Designing a minibinder for a putative pterin-4-alpha-carbinolamine dehydratase

The target was a putative bacterial pterin-4-alpha-carbinolamine dehydratase: MQKLNLTQIKKDLNDLPGWDFTNESIHKDLSFDSYLDGIAFVSQLAIKAEEHNHHPDLTVGWCKVGVTFTTHDAGGVTANDIIMAKEVEQILNE

The starting design was a 66-residue minibinder: GITVETIYEDDNYKYLLVTQGNNSLLFEFEKLDDDDDDDDEEYILRDFYFADSPRGQRLIEALKSQ

Here is the predicted structure of the unmutated complex.
Amino acid sequence: MQKLNLTQIKKDLNDLPGWDFTNESIHKDLSFDSYLDGIAFVSQLAIKAEEHNHHPDLTVGWCKVGVTFTTHDAGGVTANDIIMAKEVEQILNE
Amino acid sequence: GITVETIYEDDNYKYLLVTQGNNSLLFEFEKLDDDDDDDDEEYILRDFYFADSPRGQRLIEALKSQ
């Protein structure tokens, strides 16, 4: 999978509210109404990441989850990272 | 619904067994340094395992025997 240039990343992120590009990665901070809602999100994302064989870096705090995607083999953001960010948004909309 | 059980915890790690729907996952969380004065615990997800897999079952058994 080829590394995306900045123009393509900005275009893709226009449809992904709250996702920022920094340090060759895309990242979103999530807040939840309860601890269990945050854990449920992590569990659902883990299943999707396994299905896509493309896993996030996750930080988990009280009612908060930080989600970061990058493609280490490409040295930056690829279409796979954008696909996974869309999966995150689908989970959040359910 | 969702069920969450802490099956092992020490100063550095926390393992949660999370069951949601037909899936039961063992999450391996690493605790971040708590020198932060805001008292908010944060974790990095290091790995997860399907609880019904042979590796998941062996790990759960090992952790509970600690």

All structures and binding outcomes here were computed predictions, not experimental measurements.

The binder's fourth strand lay alongside a target strand, with binder Tyr43 and Leu45 making backbone hydrogen bonds to target Val60 and Leu58, respectively. Binder Phe29 also rested against that valine. Binder Ile2, Val4, Val18, Gln20, Asn23, Leu25, Phe27, Phe48 and Phe50 covered a helical face of the target running from Leu36 to Glu50. Each candidate was made by substituting binder residues in the incumbent, the best design so far.

1. Gln20Asp with Asp52Tyr came out behind the starting design in the prediction. Binder Gln20 had leaned on target Ala40, whereas the shorter, charged aspartate held no lasting contact. Position 52 engaged the target in neither form, so the loss at position 20 seemed the likelier cause.

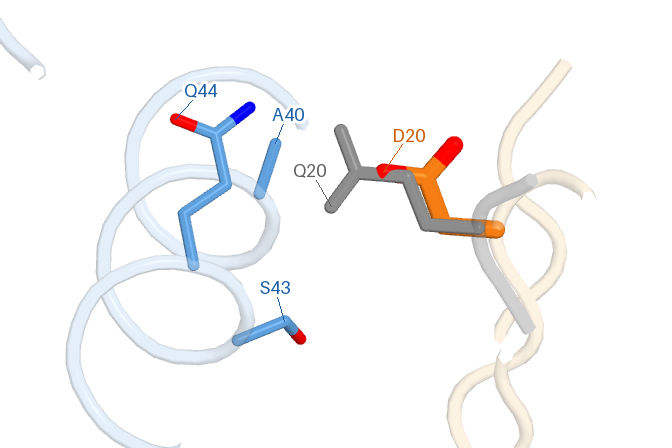
Gln20Asp near target Ala40, Ser43 and Gln44, with the old side chain gray, the new one orange and target residues blue. Throughout, dashed lines are the polar contacts of just the one model drawn; a bond that most other predictions lack is treated as absent in the text.

2. Phe27His and Phe50Leu were predicted to be severely damaging. Binder Phe27 had covered target Val42, Ser43 and Ala46, and binder Phe50 had met target Glu50. The candidate could not be placed reliably. Polar histidine may have suited that largely nonpolar patch poorly, though either substitution could have contributed.

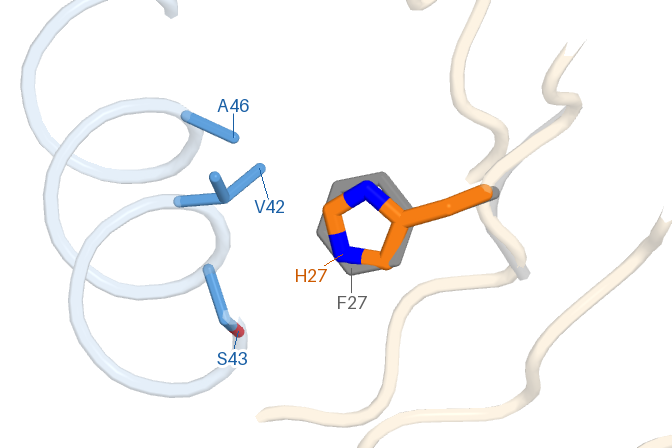
Phe27His beside target Val42, Ser43 and Ala46.

3. Gln20Trp plus Phe48Arg underperformed in silico. Binder position 20 traded target Ala40 for Ser43 and Ile47. The arginine gave up the phenylalanine's contact with target Ala46, instead forming a salt bridge to target Glu50 and hydrogen bonding and packing with target His55. These polar interactions perhaps failed to repay the lost hydrophobic burial.

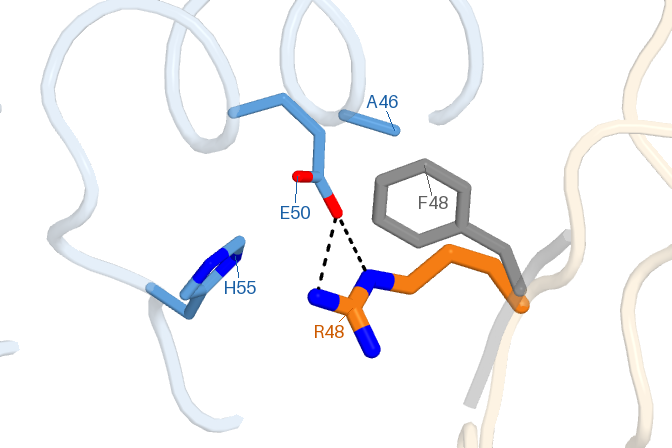
Phe48Arg with target Ala46, Glu50 and His55.

4. Asp40Tyr and Ser65Asn were predicted to be tolerated, finishing about level with the incumbent, and were not kept. The new loop tyrosine reached target Trp62, where the aspartate had made no stable contact, while binder position 65 stayed off the interface. The added aromatic contact brought no evident net benefit.

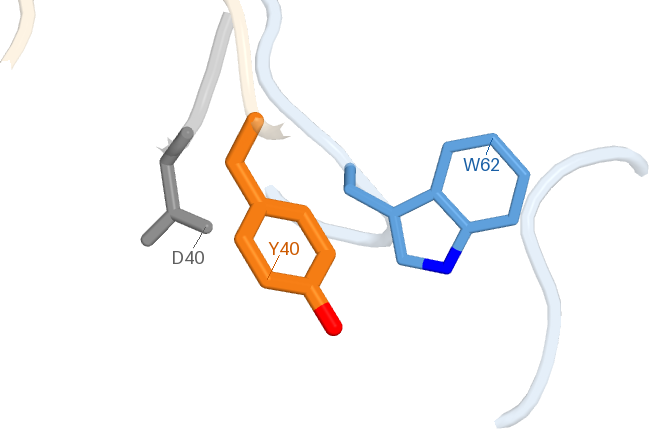
Asp40Tyr next to target Trp62.

5. Tyr43Phe with Leu45Asn was expected to reduce affinity. Both fourth-strand positions preserved their backbone hydrogen bonds, and the phenylalanine added packing against target Val60. The asparagine still touched target Leu58, but a polar amide was plausibly a poorer neighbor for that hydrophobic side chain than leucine had been.

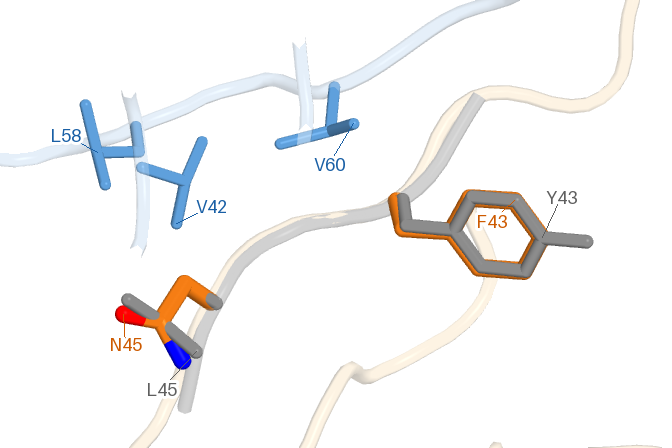
Tyr43Phe and Leu45Asn among target Val42, Leu58 and Val60.

6. Tyr43Arg and Phe50Met fell far behind in the prediction. The arginine retained the backbone bond to target Val60, but the methionine lost the old ring's hold on target Glu50. Binder Phe48 picked up that glutamate, while binder Leu25 parted from target Ile47, suggesting poorer coverage of this end of the helix.

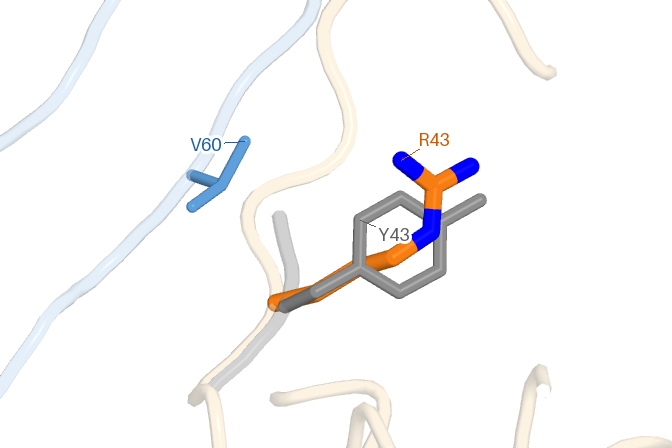
Tyr43Arg opposite target Val60.

7. Leu16Ser together with Glu42Tyr was expected to hurt. Binder Leu16, in the second strand, had grazed target Tyr35 and Ile39, which serine no longer did. The loop tyrosine firmed up a faint contact with target Gly61, but binder Phe27 lost target Ala46. Removing the leucine may have loosened the sheet's hydrophobic face.

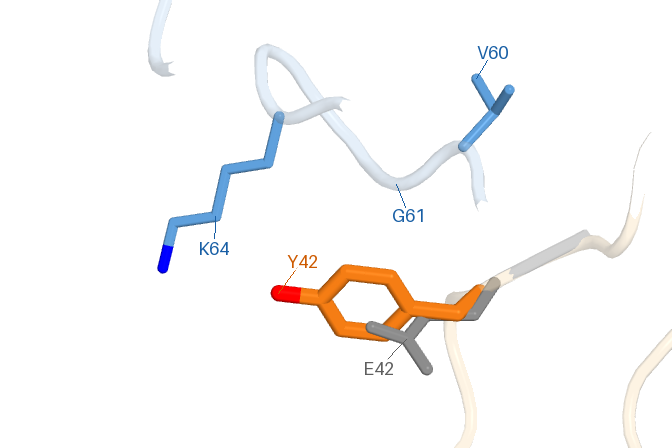
Glu42Tyr near target Val60, Gly61 and Lys64.

8. Gln20Trp and Leu25Trp underperformed badly in silico. Binder Trp20 kept target Ala40 and added Ser43 and Gln44, while binder Trp25 met target Ser43 and Ile47 as leucine had. Elsewhere, binder Phe48 gained target Glu50 and binder Asn23 lost target Ile47. The bulky rings may have crowded the helix, although the contacts alone did not explain so large a drop.

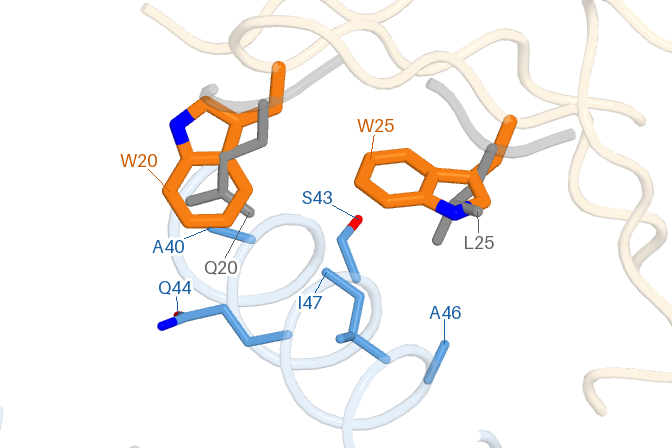
Gln20Trp and Leu25Trp along target Ala40, Ser43, Gln44, Ala46 and Ile47.

9. Leu45His with Phe48Leu was expected to reduce affinity sharply. The original fourth-strand residues had rested on target Leu58 and Ala46, respectively, spanning its strand and helix. No dependable binding arrangement emerged, so disruption of this hydrophobic junction by a more polar residue and a smaller one remained only an inference.

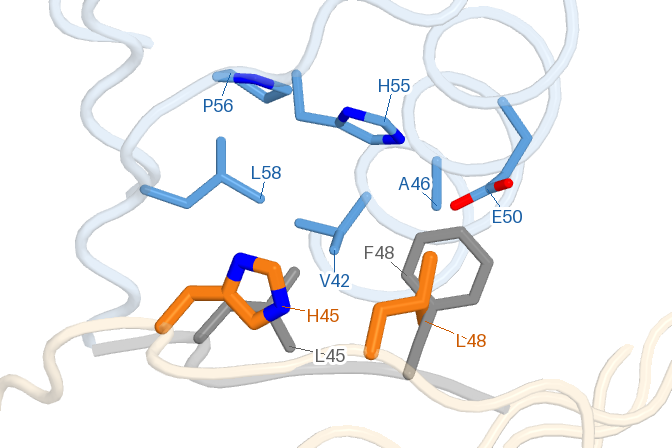
Leu45His and Phe48Leu with target Val42, Ala46, Glu50, His55, Pro56 and Leu58.

10. Ile2Ser, Phe29Gly and Glu42Leu were predicted to be highly damaging, leaving the binder's placement uncertain. Binder Ile2 had covered target Ile39 and Ala40, binder Phe29 had met target Val60, and binder Glu42 had only brushed the target strand. Serine and glycine removed nonpolar surface, and glycine may also have destabilized the third strand.

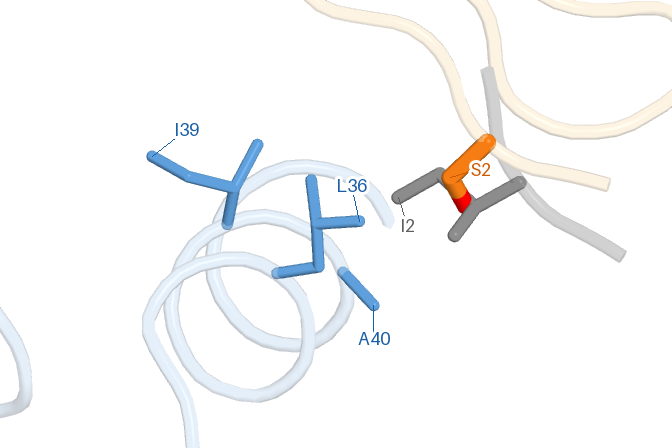
Ile2Ser beside target Leu36, Ile39 and Ala40.

11. Val18Leu, Asn23Tyr and Phe29Met trailed the incumbent in the prediction. These strand positions kept their respective target partners, Ile39, Ile47 and Val60. Binder Gln20 gained a hydrogen bond to target Ser43, and binder Glu42 reached target Thr59. However, binder Phe27 and Phe50 lost target Ala46 and Glu50, and that aromatic packing possibly mattered more.

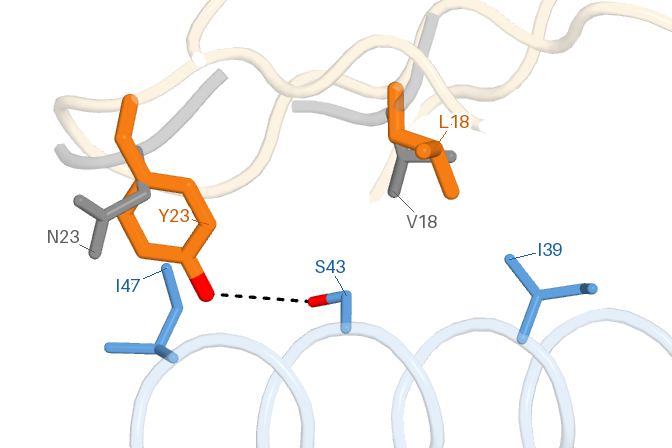
Val18Leu and Asn23Tyr near target Ile39, Ser43 and Ile47.

12. Leu25Asn, Ile44Leu and Phe50Tyr were expected to hurt considerably. Where leucine had covered target Ser43 and Ile47, the asparagine merely skimmed the latter, and the tyrosine scarcely reached target Glu50. Binder position 44 remained marginal. Binder Phe48 gained target Glu50, but binder Asn23 lost target Ile47, again pointing to looser packing on the helix.

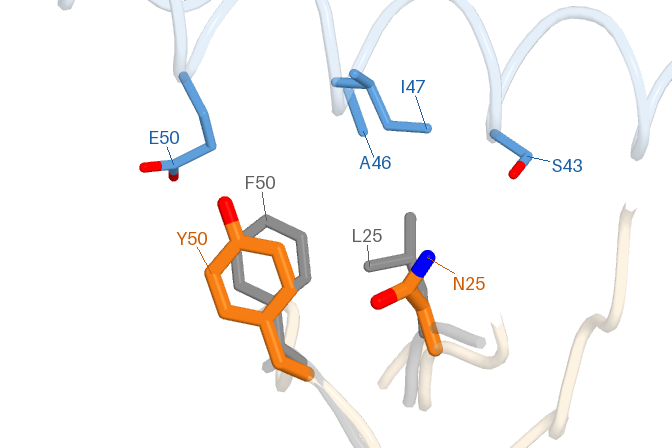
Leu25Asn and Phe50Tyr with target Ser43, Ala46, Ile47 and Glu50.

13. Ile2Tyr plus Tyr43Trp came out far behind in the prediction. The new tyrosine exchanged target Ile39 for Leu36, kept Ala40, and hydrogen bonded to the target backbone at Leu36 and Asp37. The tryptophan preserved the backbone bond to target Val60. Binder Lys14, Leu16 and Val18 even gained contacts with target Tyr35, Ile39 and Ser43, respectively, so the contacts offered no clear explanation.

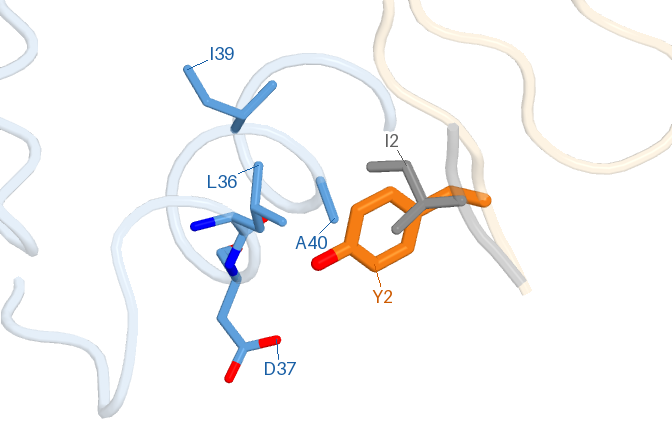
Ile2Tyr among target Leu36, Asp37, Ile39 and Ala40.

14. Gln20Leu and Glu42Val outperformed the starting design in silico, and this candidate became the incumbent. Binder position 20 shifted from target Ala40 to Gln44, while the valine, like the glutamate, only brushed the target strand. Binder Phe50 lost target Glu50. Moderately sized nonpolar side chains may have been easier to bury here, but neither substitution was tested alone.

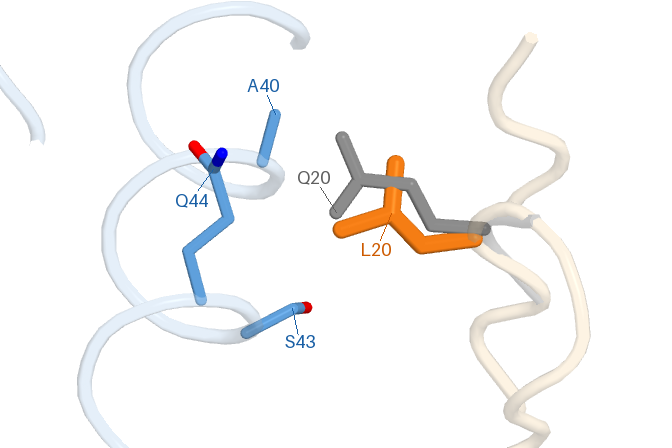
Gln20Leu beside target Ala40, Ser43 and Gln44.

15. Asn22Gly, Asp40Tyr and Lys64Arg, added to that incumbent, were expected to enhance affinity and were carried forward. The tyrosine turned a glancing contact with target Trp62 into packing, while binder positions 22 and 64 stayed off the interface. Binder Leu20, Phe48 and Phe50 gained target Ala40, His55 and Ile47, respectively, although binder Leu25 lost target Ser43. Asp40Tyr had brought no gain in candidate 4, so the benefit may have come from the other substitutions or depended on the new background.

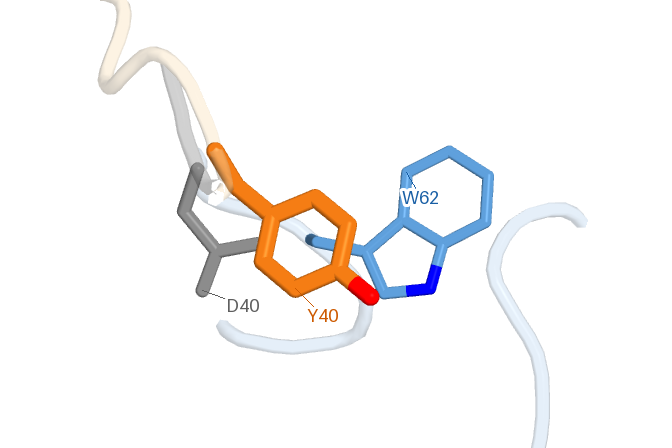
Asp40Tyr alongside target Trp62.

16. Leu16Tyr, Leu25Asn and Tyr43Trp greatly underperformed the incumbent in silico, yielding no trustworthy model of the complex. Binder Leu16 had grazed target Tyr35 and Ile39, binder Leu25 had covered target Ile47, and binder Tyr43 had paired and packed with target Val60. Leu25Asn and Tyr43Trp had each accompanied a large decline before, making both suspects.

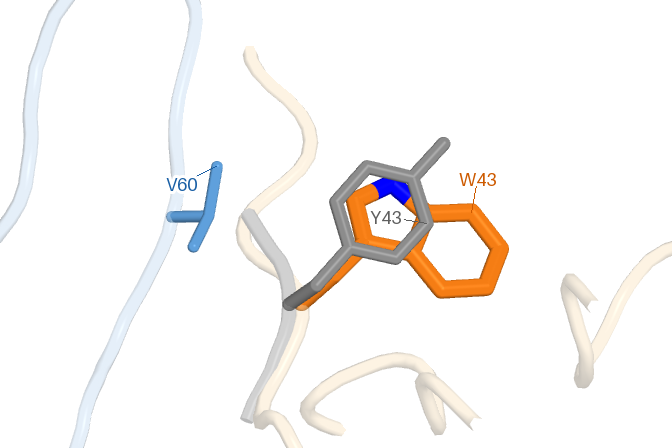
Tyr43Trp opposite target Val60.

The best design was candidate 15, which carried Gln20Leu, Asn22Gly, Asp40Tyr, Glu42Val and Lys64Arg. It came out far ahead of the start in the prediction, with a confidently modelled interface.

Its sequence was: GITVETIYEDDNYKYLLVTLGGNSLLFEFEKLDDDDDDDYEVYILRDFYFADSPRGQRLIEALRSQ

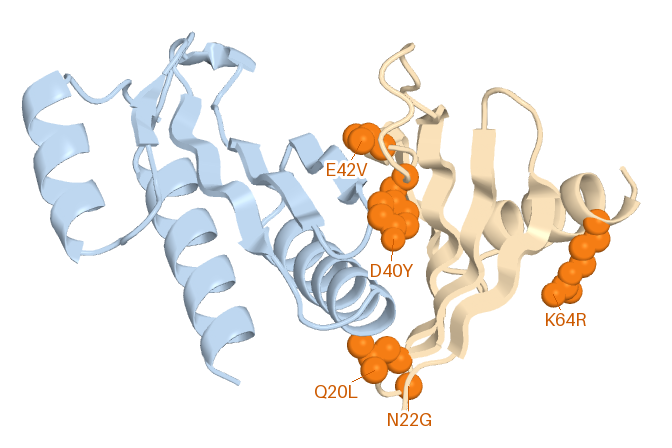
The final complex, with the target pale blue, the binder pale orange and side chains that differ from the start as orange spheres.

Overall, the predictions favored a binder that paired with the target's strand and covered its helix with a mostly hydrophobic sheet. Binder Tyr43 and Leu45 supplied the pairing with target Val60 and Leu58, supported by binder Phe29. Against the helix, the preferred binder had aliphatic side chains at positions 2, 4, 18, 20 and 25, asparagine at 23, and phenylalanines at 27, 48 and 50. Its loop carried valine at 42 and a tyrosine at 40 that reached target Trp62.

Because substitutions always came in groups, these preferences were inferences. The predictions disfavored candidates with polar replacements at binder positions 16, 25, 27 or 45, tryptophan at 20, 25 or 43, or replacements for Ile2 or the interface phenylalanines. They favored well-fitted nonpolar packing over simply adding bulk, hydrogen bonds or a salt bridge.